Engineer: The target is shikimate kinase from Desulfobacterales, possibly just one domain of it.
Target sequence: MFNNIYLTGYRCTGKTTVGRILAERMHRHVVDTDGFIVGYAGASVDEIVKRDGWEGFRKLERFALRQVADGEKAVVATGGGIVLSPENRRLMRGSGVVIWLKARVHTLARRMAADEATATQRPSLTGARVEDEIASVLAERDPLYREAAHVTIETDGMSPDEVAEEILRQVKDV
The binder is a 68-residue minibinder.
Starting design: MLTYYQAMAILEILEEKGISIEELKKKLSPPDYGLLFAYVGGLPADAPEEEKEKYRKAKEEVKKKFFQ

Co-folded model of the target and the binder:
């Protein structure tokens, strides 16, 4: 029996959207760990990092995950860096089913560029530069996503509904 | 810790009464205040009646405790 379903993966992989759909189908709620951190700290992620560094943010992230893991049975949308902590990987695997929502670098770059254009009204100067940055981060994180995951979903070319259906198919006991 | 239903009820009452979420900061423990920001989505219109009843009970509880 699994308490939680943890959605992991890089930013722009659709964790929150997929999480909402999955939770509705399973009659669960969605919890967002970054939302918890922001509320608990009373500050944005950027403000926390400026004030306390990434070390301070990761301490809050570990605390947030601990609270969520002890709570109600949920679908948990996690931050892209939650897997950096071995304690978090162990906690997620010990308290639920861990799903890696994977997307190719090109797909992530296009989604991020679309988000930046909407938010800033400025297109990126080079798409290749963004892709190189994503690839660099994923080179470090992909082994950790893989290590933490019970299930990996290749999301390229899939709608959020299709991703949620695939998760349900692969996770029989939830 | 606040349950999902209690958090949802608090947020609904804040909207109904026009109260800022920050006004609850003094009334909630910091982890409970954090949960108001963490829960995503709401109770679907087609939720089972059992879930709707849990929500109604949670709303009564939070009204008594936080919104007398």
């Amino acid at each position: 029996m699994f308490n939680n379903i943890y959605l992991t993966g890089y930013r722009c992989t659709g964790k929150t959207t997929v999480g909402r759909i999955l939770a509705e189908r399973m009659h669960r709620h969605v919890v967002d760990t970054d939302g918890f951190i922001v509320g608990y700290a009373g500050a944005s992620v950027d403000e926390i990092v400026k004030r306390d560094g990434w070390e301070g943010f990761r301490k809050l992230e570990r605390f947030a995950l601990r609270q969520v893991a002890d709570g109600e049975k949920a679908v948990v949308a996690t931050g892209g860096g939650i897997v950096l902590s071995p304690e978090n990987r162990r906690l997620m695997r010990g308290s639920g089913v861990v799903i890696w929502l994977k997307a190719r670098v090109h797909t992530l770059a296009r989604r991020m560029a679309a988000d930046e254009a909407t938010a800033t009204q400025r297109p990126s100067l080079t798409g290749a530069r963004v892709e190189d940055e994503i690839a660099s981060v994923l080179a470090e994180r992909d082994p950790l996503y893989r290590e933490a995951a019970h299930v990996t979903i290749e999301t390229d070319g899939m709608s959020p509904d299709e991703v949620a259906e695939e998760i349900l198919r692969q996770v029989k006991d939830v | 810790m606040l349950t999902y239903y209690q958090a949802m009820a608090i947020l609904e009452i804040l909207e109904e009464k026009g109260i800022s979420i920050e006004e609850l900061k003094k009334k909630l423990s910091p982890p409970d205040y954090g949960l108001l920001f963490a829960y995503v989505g709401g109770l679907p219109a087609d939720a089972p009646e059992e879930e709707k009843e849990k929500y109604r009970k949670a709303k009564e509880e939070v009204k008594k405790k936080f919104f007398q």
Structures and binding effects alike are computed here, not measured, so experiments could tell a different story.

Engineer: Take A38H first. What does the alanine do, and how does histidine fare?

Analyst: Binder A38 sits at the end of helix 3. Its backbone hydrogen-bonds with the backbone of target D32, and its small side chain rests against target F36. The variant ranks far lower than the starting design, which stays the current lead. The model no longer places the binder with confidence, so there are no new contacts to read. A likely reason is size: histidine is much bulkier than alanine, and the space beside F36 seems tight.

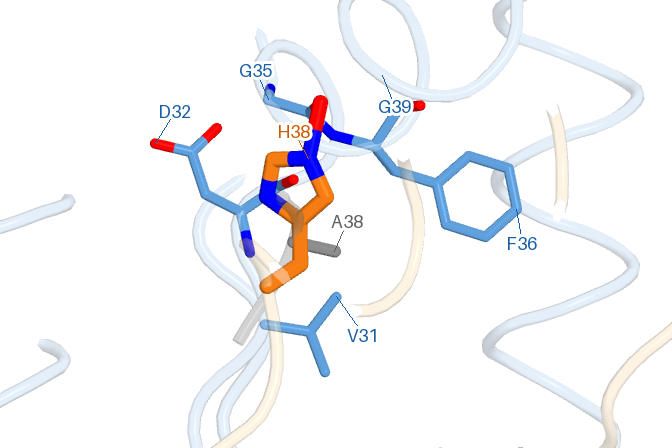
Close-up of A38H, with the old side chain in gray, the new one in orange, and target residues V31, D32, G35, F36 and G39 in blue. These views use one predicted model apiece and draw its polar contacts as dashes; a bond that most other predictions lack is treated as absent in the text.

Engineer: Same position, different chemistry: A38R. Does a long, positively charged side chain do any better there?

Analyst: The alanine being replaced is the same one, paired with D32 through its backbone and touching F36. The swap is predicted to be severely damaging, and the lead is unchanged. Again the predicted placement is too uncertain to yield contacts. Arginine is both large and charged, so bulk is a plausible common problem with histidine, though charge may add to it.

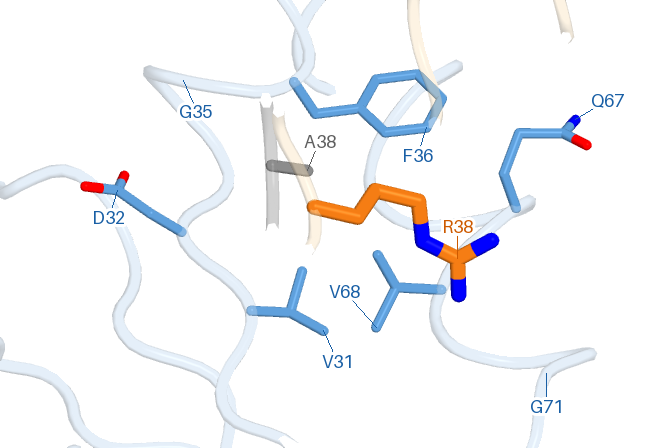
Close-up of A38R, showing target residues V31, D32, G35, F36, Q67, V68 and G71.

Engineer: Now the start of helix 1, with Y4E. What is at stake there?

Analyst: Binder Y4 lies against target H29, and its backbone hydrogen-bonds to target E72. With glutamate in its place, the variant scores below the current lead, a plain loss rather than a large one, and the lead stands. No reliable pose comes with it. Glutamate gives up the aromatic ring and brings a negative charge close to E72, which is also negative; either could plausibly hurt.

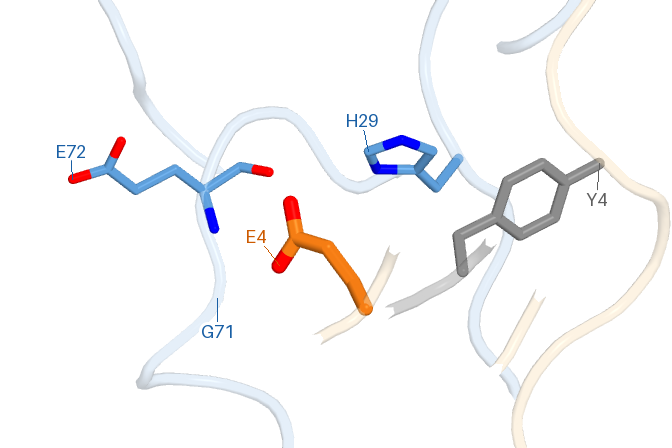
Close-up of Y4E, showing target residues H29, G71 and E72.

Engineer: Next is P31V, in helix 3. Does the proline contribute much?

Analyst: Very little: binder P31 only grazes target F36, Y40 and F63. The valine variant ranks far higher and becomes the current lead. V31 of the binder now rests firmly against F36 and F63. The gain probably comes from a greasy side chain that meets two aromatic rings more fully, and valine may also suit a helix better than proline does.

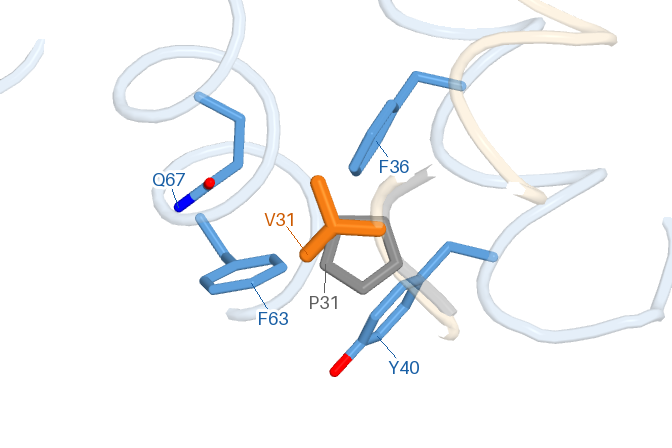
Close-up of P31V, showing target residues F36, Y40, F63 and Q67.

Engineer: With valine kept at 31, consider T3R, in the loop just before helix 1.

Analyst: In the current lead, binder T3 has no lasting contact with the target. Arginine is expected to enhance affinity, by a clear but not dramatic margin, and the swap is carried forward. R3 now lies against target E72, and the binder's V31 also reaches target Q67. Opposite charges offer a simple explanation: a positive side chain suits the neighborhood of a glutamate, even though the model shows contact here and not a defined salt bridge.

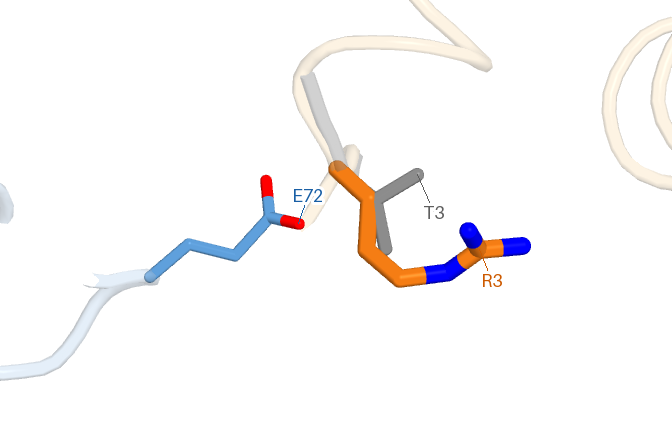
Close-up of T3R, showing target residue E72.

Engineer: Two swaps together this time, Y4F and G34A. What are the old residues doing?

Analyst: Binder Y4 touches H29 and hydrogen-bonds to E72 through its backbone, while binder G34, within helix 3, only brushes target G35, F36, G39 and Y40. The pair scores above the current lead, another plain gain, and replaces it. F4 keeps both of the tyrosine's interactions, A34 settles against F36 and Y40, and binder M1 now touches Q67 and G71. Alanine's added methyl group could account for the fuller contact at 34, but the swaps arrive together, so neither can claim the improvement.

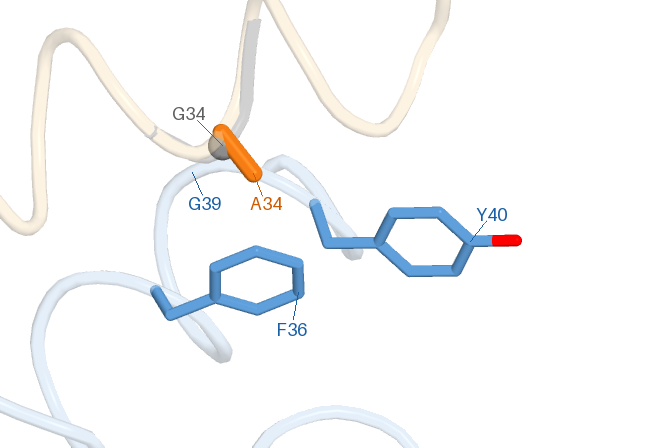
Close-up of G34A, showing target residues F36, G39 and Y40.

Engineer: Building on that double swap, what about P30S, near the start of helix 3?

Analyst: Binder P30 rests against target Y40. Serine is predicted to be damaging, to a moderate degree, so the proline stays. S30 still touches Y40, but M1 loses its contact with G71. Serine is smaller and more polar than proline, so it probably makes a poorer partner for the tyrosine ring. Why M1 shifts is not clear from the contacts.

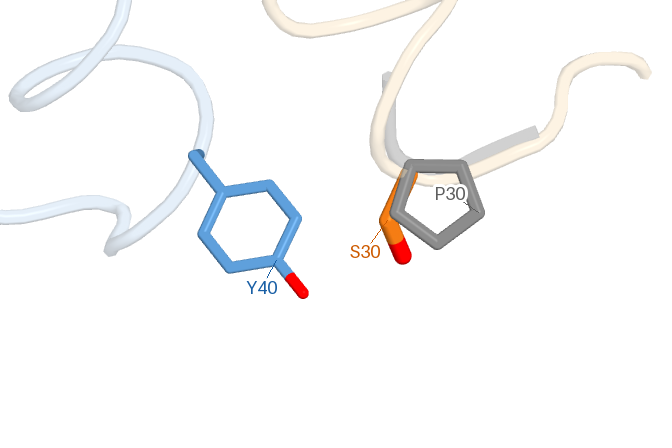
Close-up of P30S, showing target residue Y40.

Engineer: Then F4T with Y33N. One residue is in helix 1, the other in helix 3.

Analyst: F4 covers H29 and holds E72 through its backbone; binder Y33 has only a glancing contact with target G39. The double variant ranks far lower, and the current lead remains. The model offers no dependable placement. Both swaps trade an aromatic ring for a small polar side chain, which fits a loss of nonpolar contact, but the pair cannot show which one matters more.

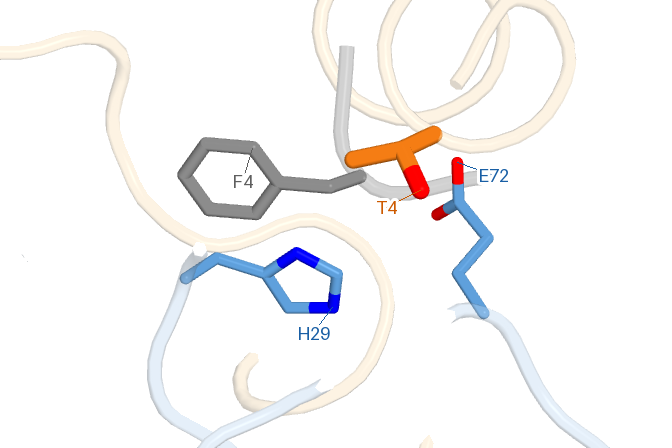
Close-up of F4T, with the variant laid onto the earlier design's pose and target residues H29 and E72 shown.

Engineer: L35F and F37Q, both in helix 3: one adds a ring, the other removes one. How does that balance?

Analyst: Binder L35 touches target F36, and binder F37 lies on target G39. The combination is expected to reduce affinity sharply, leaving the lead as it was. Yet the contact list looks richer: F35 keeps F36 and adds Q67 and V68, while Q37 still touches G39. Those contacts alone don't explain the drop. The polar glutamine may be a poor replacement for phenylalanine, or the larger ring at 35 may fit badly; this variant can't separate the two.

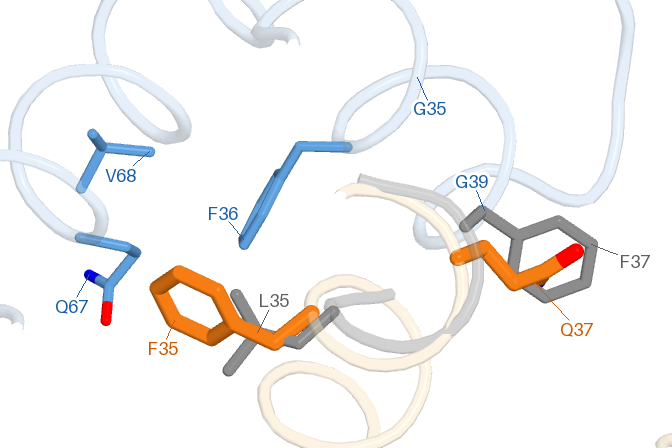
Close-up of L35F and F37Q, showing target residues G35, F36, G39, Q67 and V68.

Engineer: Back to position 38 with A38Y, alongside M1Q at the very first residue.

Analyst: M1 touches Q67 and G71, and A38 has its backbone pairing with D32 and its contact with F36. The variant falls far below the current lead, which is kept. Neither new residue has a trustworthy position. Tyrosine's size would fit the trouble seen with histidine and arginine at 38, but the loss of the greasy methionine may contribute too.

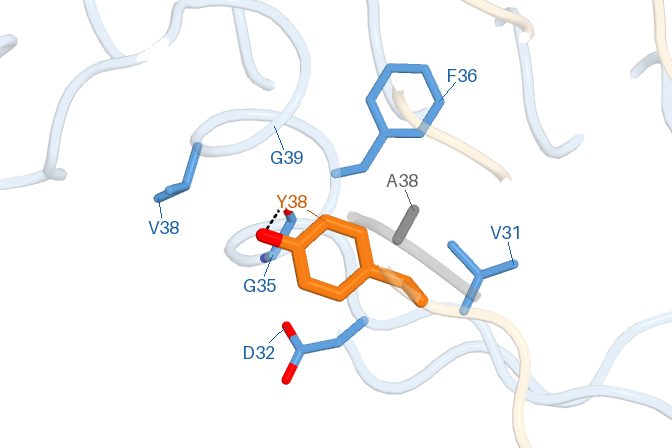
Close-up of A38Y, showing target residues V31, D32, G35, F36, V38 and G39.

Engineer: And A38Y with F4T instead, leaving M1 alone?

Analyst: That touches two anchor points at once: F4 against H29 and E72, and A38 against D32 and F36. It ranks far lower as well, and nothing is carried forward. No confident arrangement emerges. A bulky residue at 38 and a small polar one at 4 are both plausible causes, and the result doesn't divide the blame.

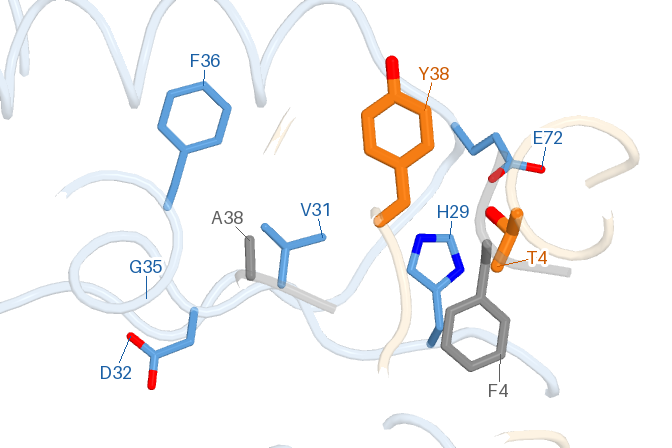
Close-up of A38Y and F4T, with the variant laid onto the earlier design's pose and target residues H29, V31, D32, G35, F36 and E72 shown.

Engineer: Serine at 30 is smaller and more polar than proline. Does a larger, greasy residue work, as in P30I?

Analyst: The proline's contact is still target Y40. Isoleucine is predicted to be strongly damaging, a bigger setback than serine, and the lead keeps P30. The pose becomes unreliable, so the cause can't be seen directly. Since isoleucine is nonpolar, greasiness alone evidently isn't enough; its extra bulk may not fit beside Y40.

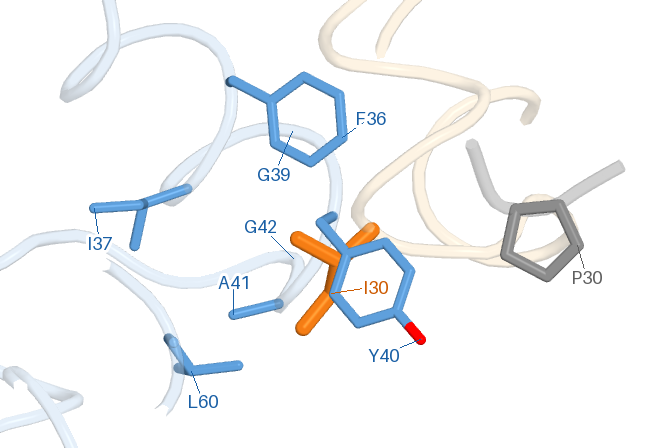
Close-up of P30I, with the variant laid onto the earlier design's pose and target residues F36, I37, G39, Y40, A41, G42 and L60 shown.

Engineer: F37K changes position 37 on its own. What happens when the ring gives way to a charge?

Analyst: F37 rests on target G39. The lysine variant scores far below the current lead, so phenylalanine stays. The binder's placement is no longer confident. Here the loss belongs to position 37 alone, and the likely reason is that a charged, flexible chain replaces a nonpolar aromatic one.

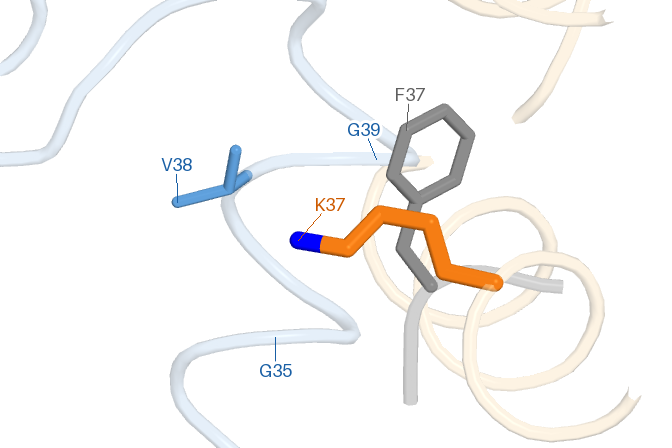
Close-up of F37K, with the variant laid onto the earlier design's pose and target residues G35, V38 and G39 shown.

Engineer: Now R3H and F4Q, neighbors at the start of the binder. Could polar side chains find partners here?

Analyst: R3 touches E72, while F4 covers H29 and holds E72 through its backbone. The pair ranks far lower, and the lead doesn't change. Partners do appear: H3 hydrogen-bonds to E72, and Q4 hydrogen-bonds to H29 while still touching it. But F4's backbone bond to E72 is gone, and M1 loses both Q67 and G71. The new polar bonds probably don't repay the lost ring and the lost M1 contacts, though the two swaps can't be judged separately.

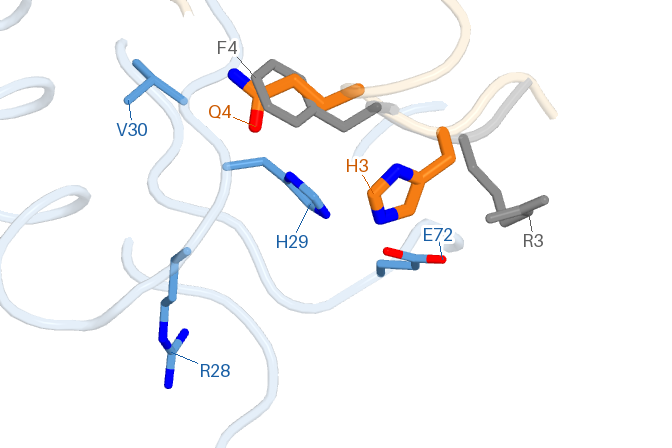
Close-up of F4Q and R3H, showing target residues R28, H29, V30 and E72.

Engineer: F4M keeps position 4 nonpolar but drops the ring. Is that enough?

Analyst: The phenylalanine's roles are the same, H29 and E72. Methionine is expected to reduce affinity greatly, so F4 is retained. M4 still touches H29, and R3 even forms a salt bridge with E72, but the backbone bond from position 4 to E72 disappears and M1 lets go of Q67. As the only swap made, it suggests that an aromatic ring, not just a greasy side chain, suits the spot beside H29.

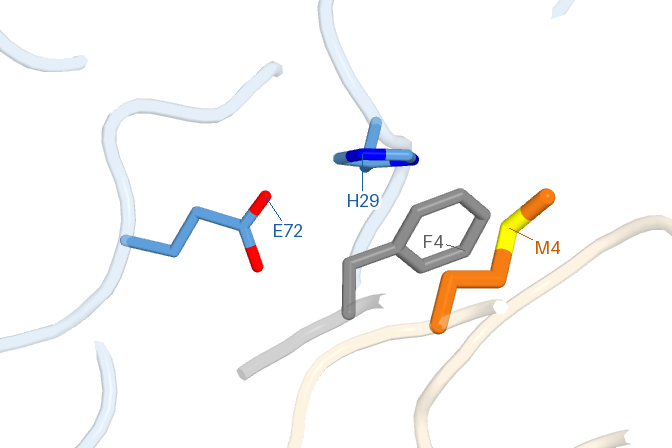
Close-up of F4M, showing target residues H29 and E72.

Engineer: A38L with Y39R, where helix 3 runs into the loop. Leucine is nonpolar, so does it suit 38?

Analyst: A38 pairs with D32 and touches F36; binder Y39 lies against target H29 and V31. The double variant ranks far lower, and the current lead holds. There is no confident pose to inspect. Leucine is still much larger than alanine, in keeping with a size limit at 38, but arginine also removes the ring at 39, so the cause stays shared.

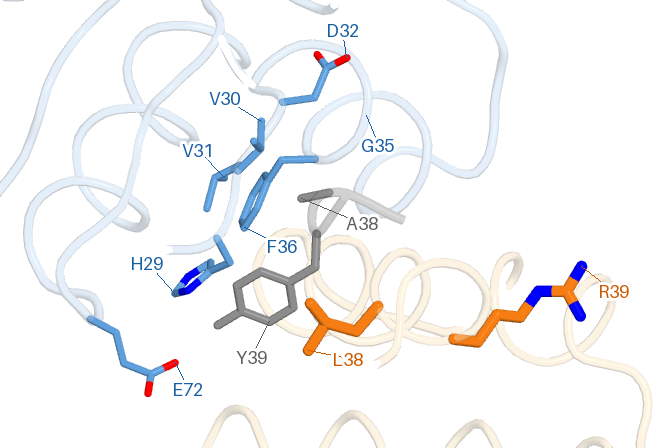
Close-up of A38L and Y39R, with the variant laid onto the earlier design's pose and target residues H29, V30, V31, D32, G35, F36 and E72 shown.

Engineer: Which design comes out best overall?

Analyst: The one carrying P31V, T3R, Y4F and G34A. It ranks far above the starting design, and its predicted interface is confident.
Final design: MLRFYQAMAILEILEEKGISIEELKKKLSPVDYALLFAYVGGLPADAPEEEKEKYRKAKEEVKKKFFQ

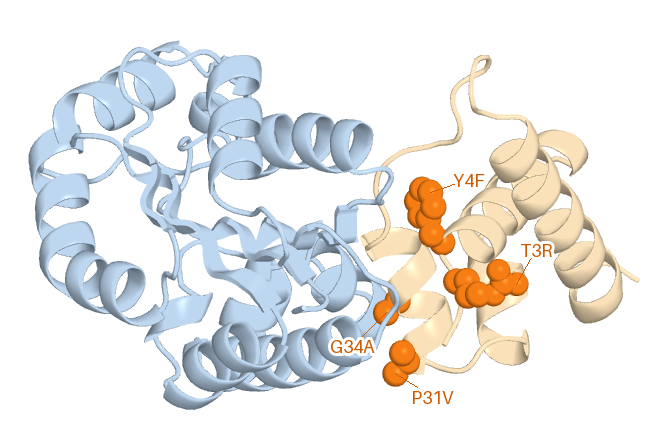
The whole final complex, with the target in pale blue, the binder in pale orange, and the side chains that differ from the start as orange spheres.

Engineer: What, then, does this target want from a binder?

Analyst: The predictions favor a mostly nonpolar helix 3 set against target F36, G39, Y40 and F63. Position 31 wants a greasy side chain such as valine. Position 30 favors proline; both a smaller polar residue and a bulkier greasy one do worse. Position 37 favors phenylalanine, and lysine there is best avoided. Position 38 wants to stay small, next to F36 and D32: histidine and arginine fail alone, while tyrosine and leucine fail only in company, which agrees but proves less.

At the other end, position 4 favors an aromatic ring beside H29, since methionine alone is costly and glutamate also loses ground. Arginine at 3 suits the negative E72. Alanine at 34 looks favorable, but its share of the gain is untested apart from Y4F. Positions 1, 33, 35 and 39 change only alongside other swaps, so keeping them is the cautious choice. One broader lesson is that a new hydrogen bond or extra contact doesn't guarantee a better predicted binder if it comes at the cost of a well-fitted nonpolar surface.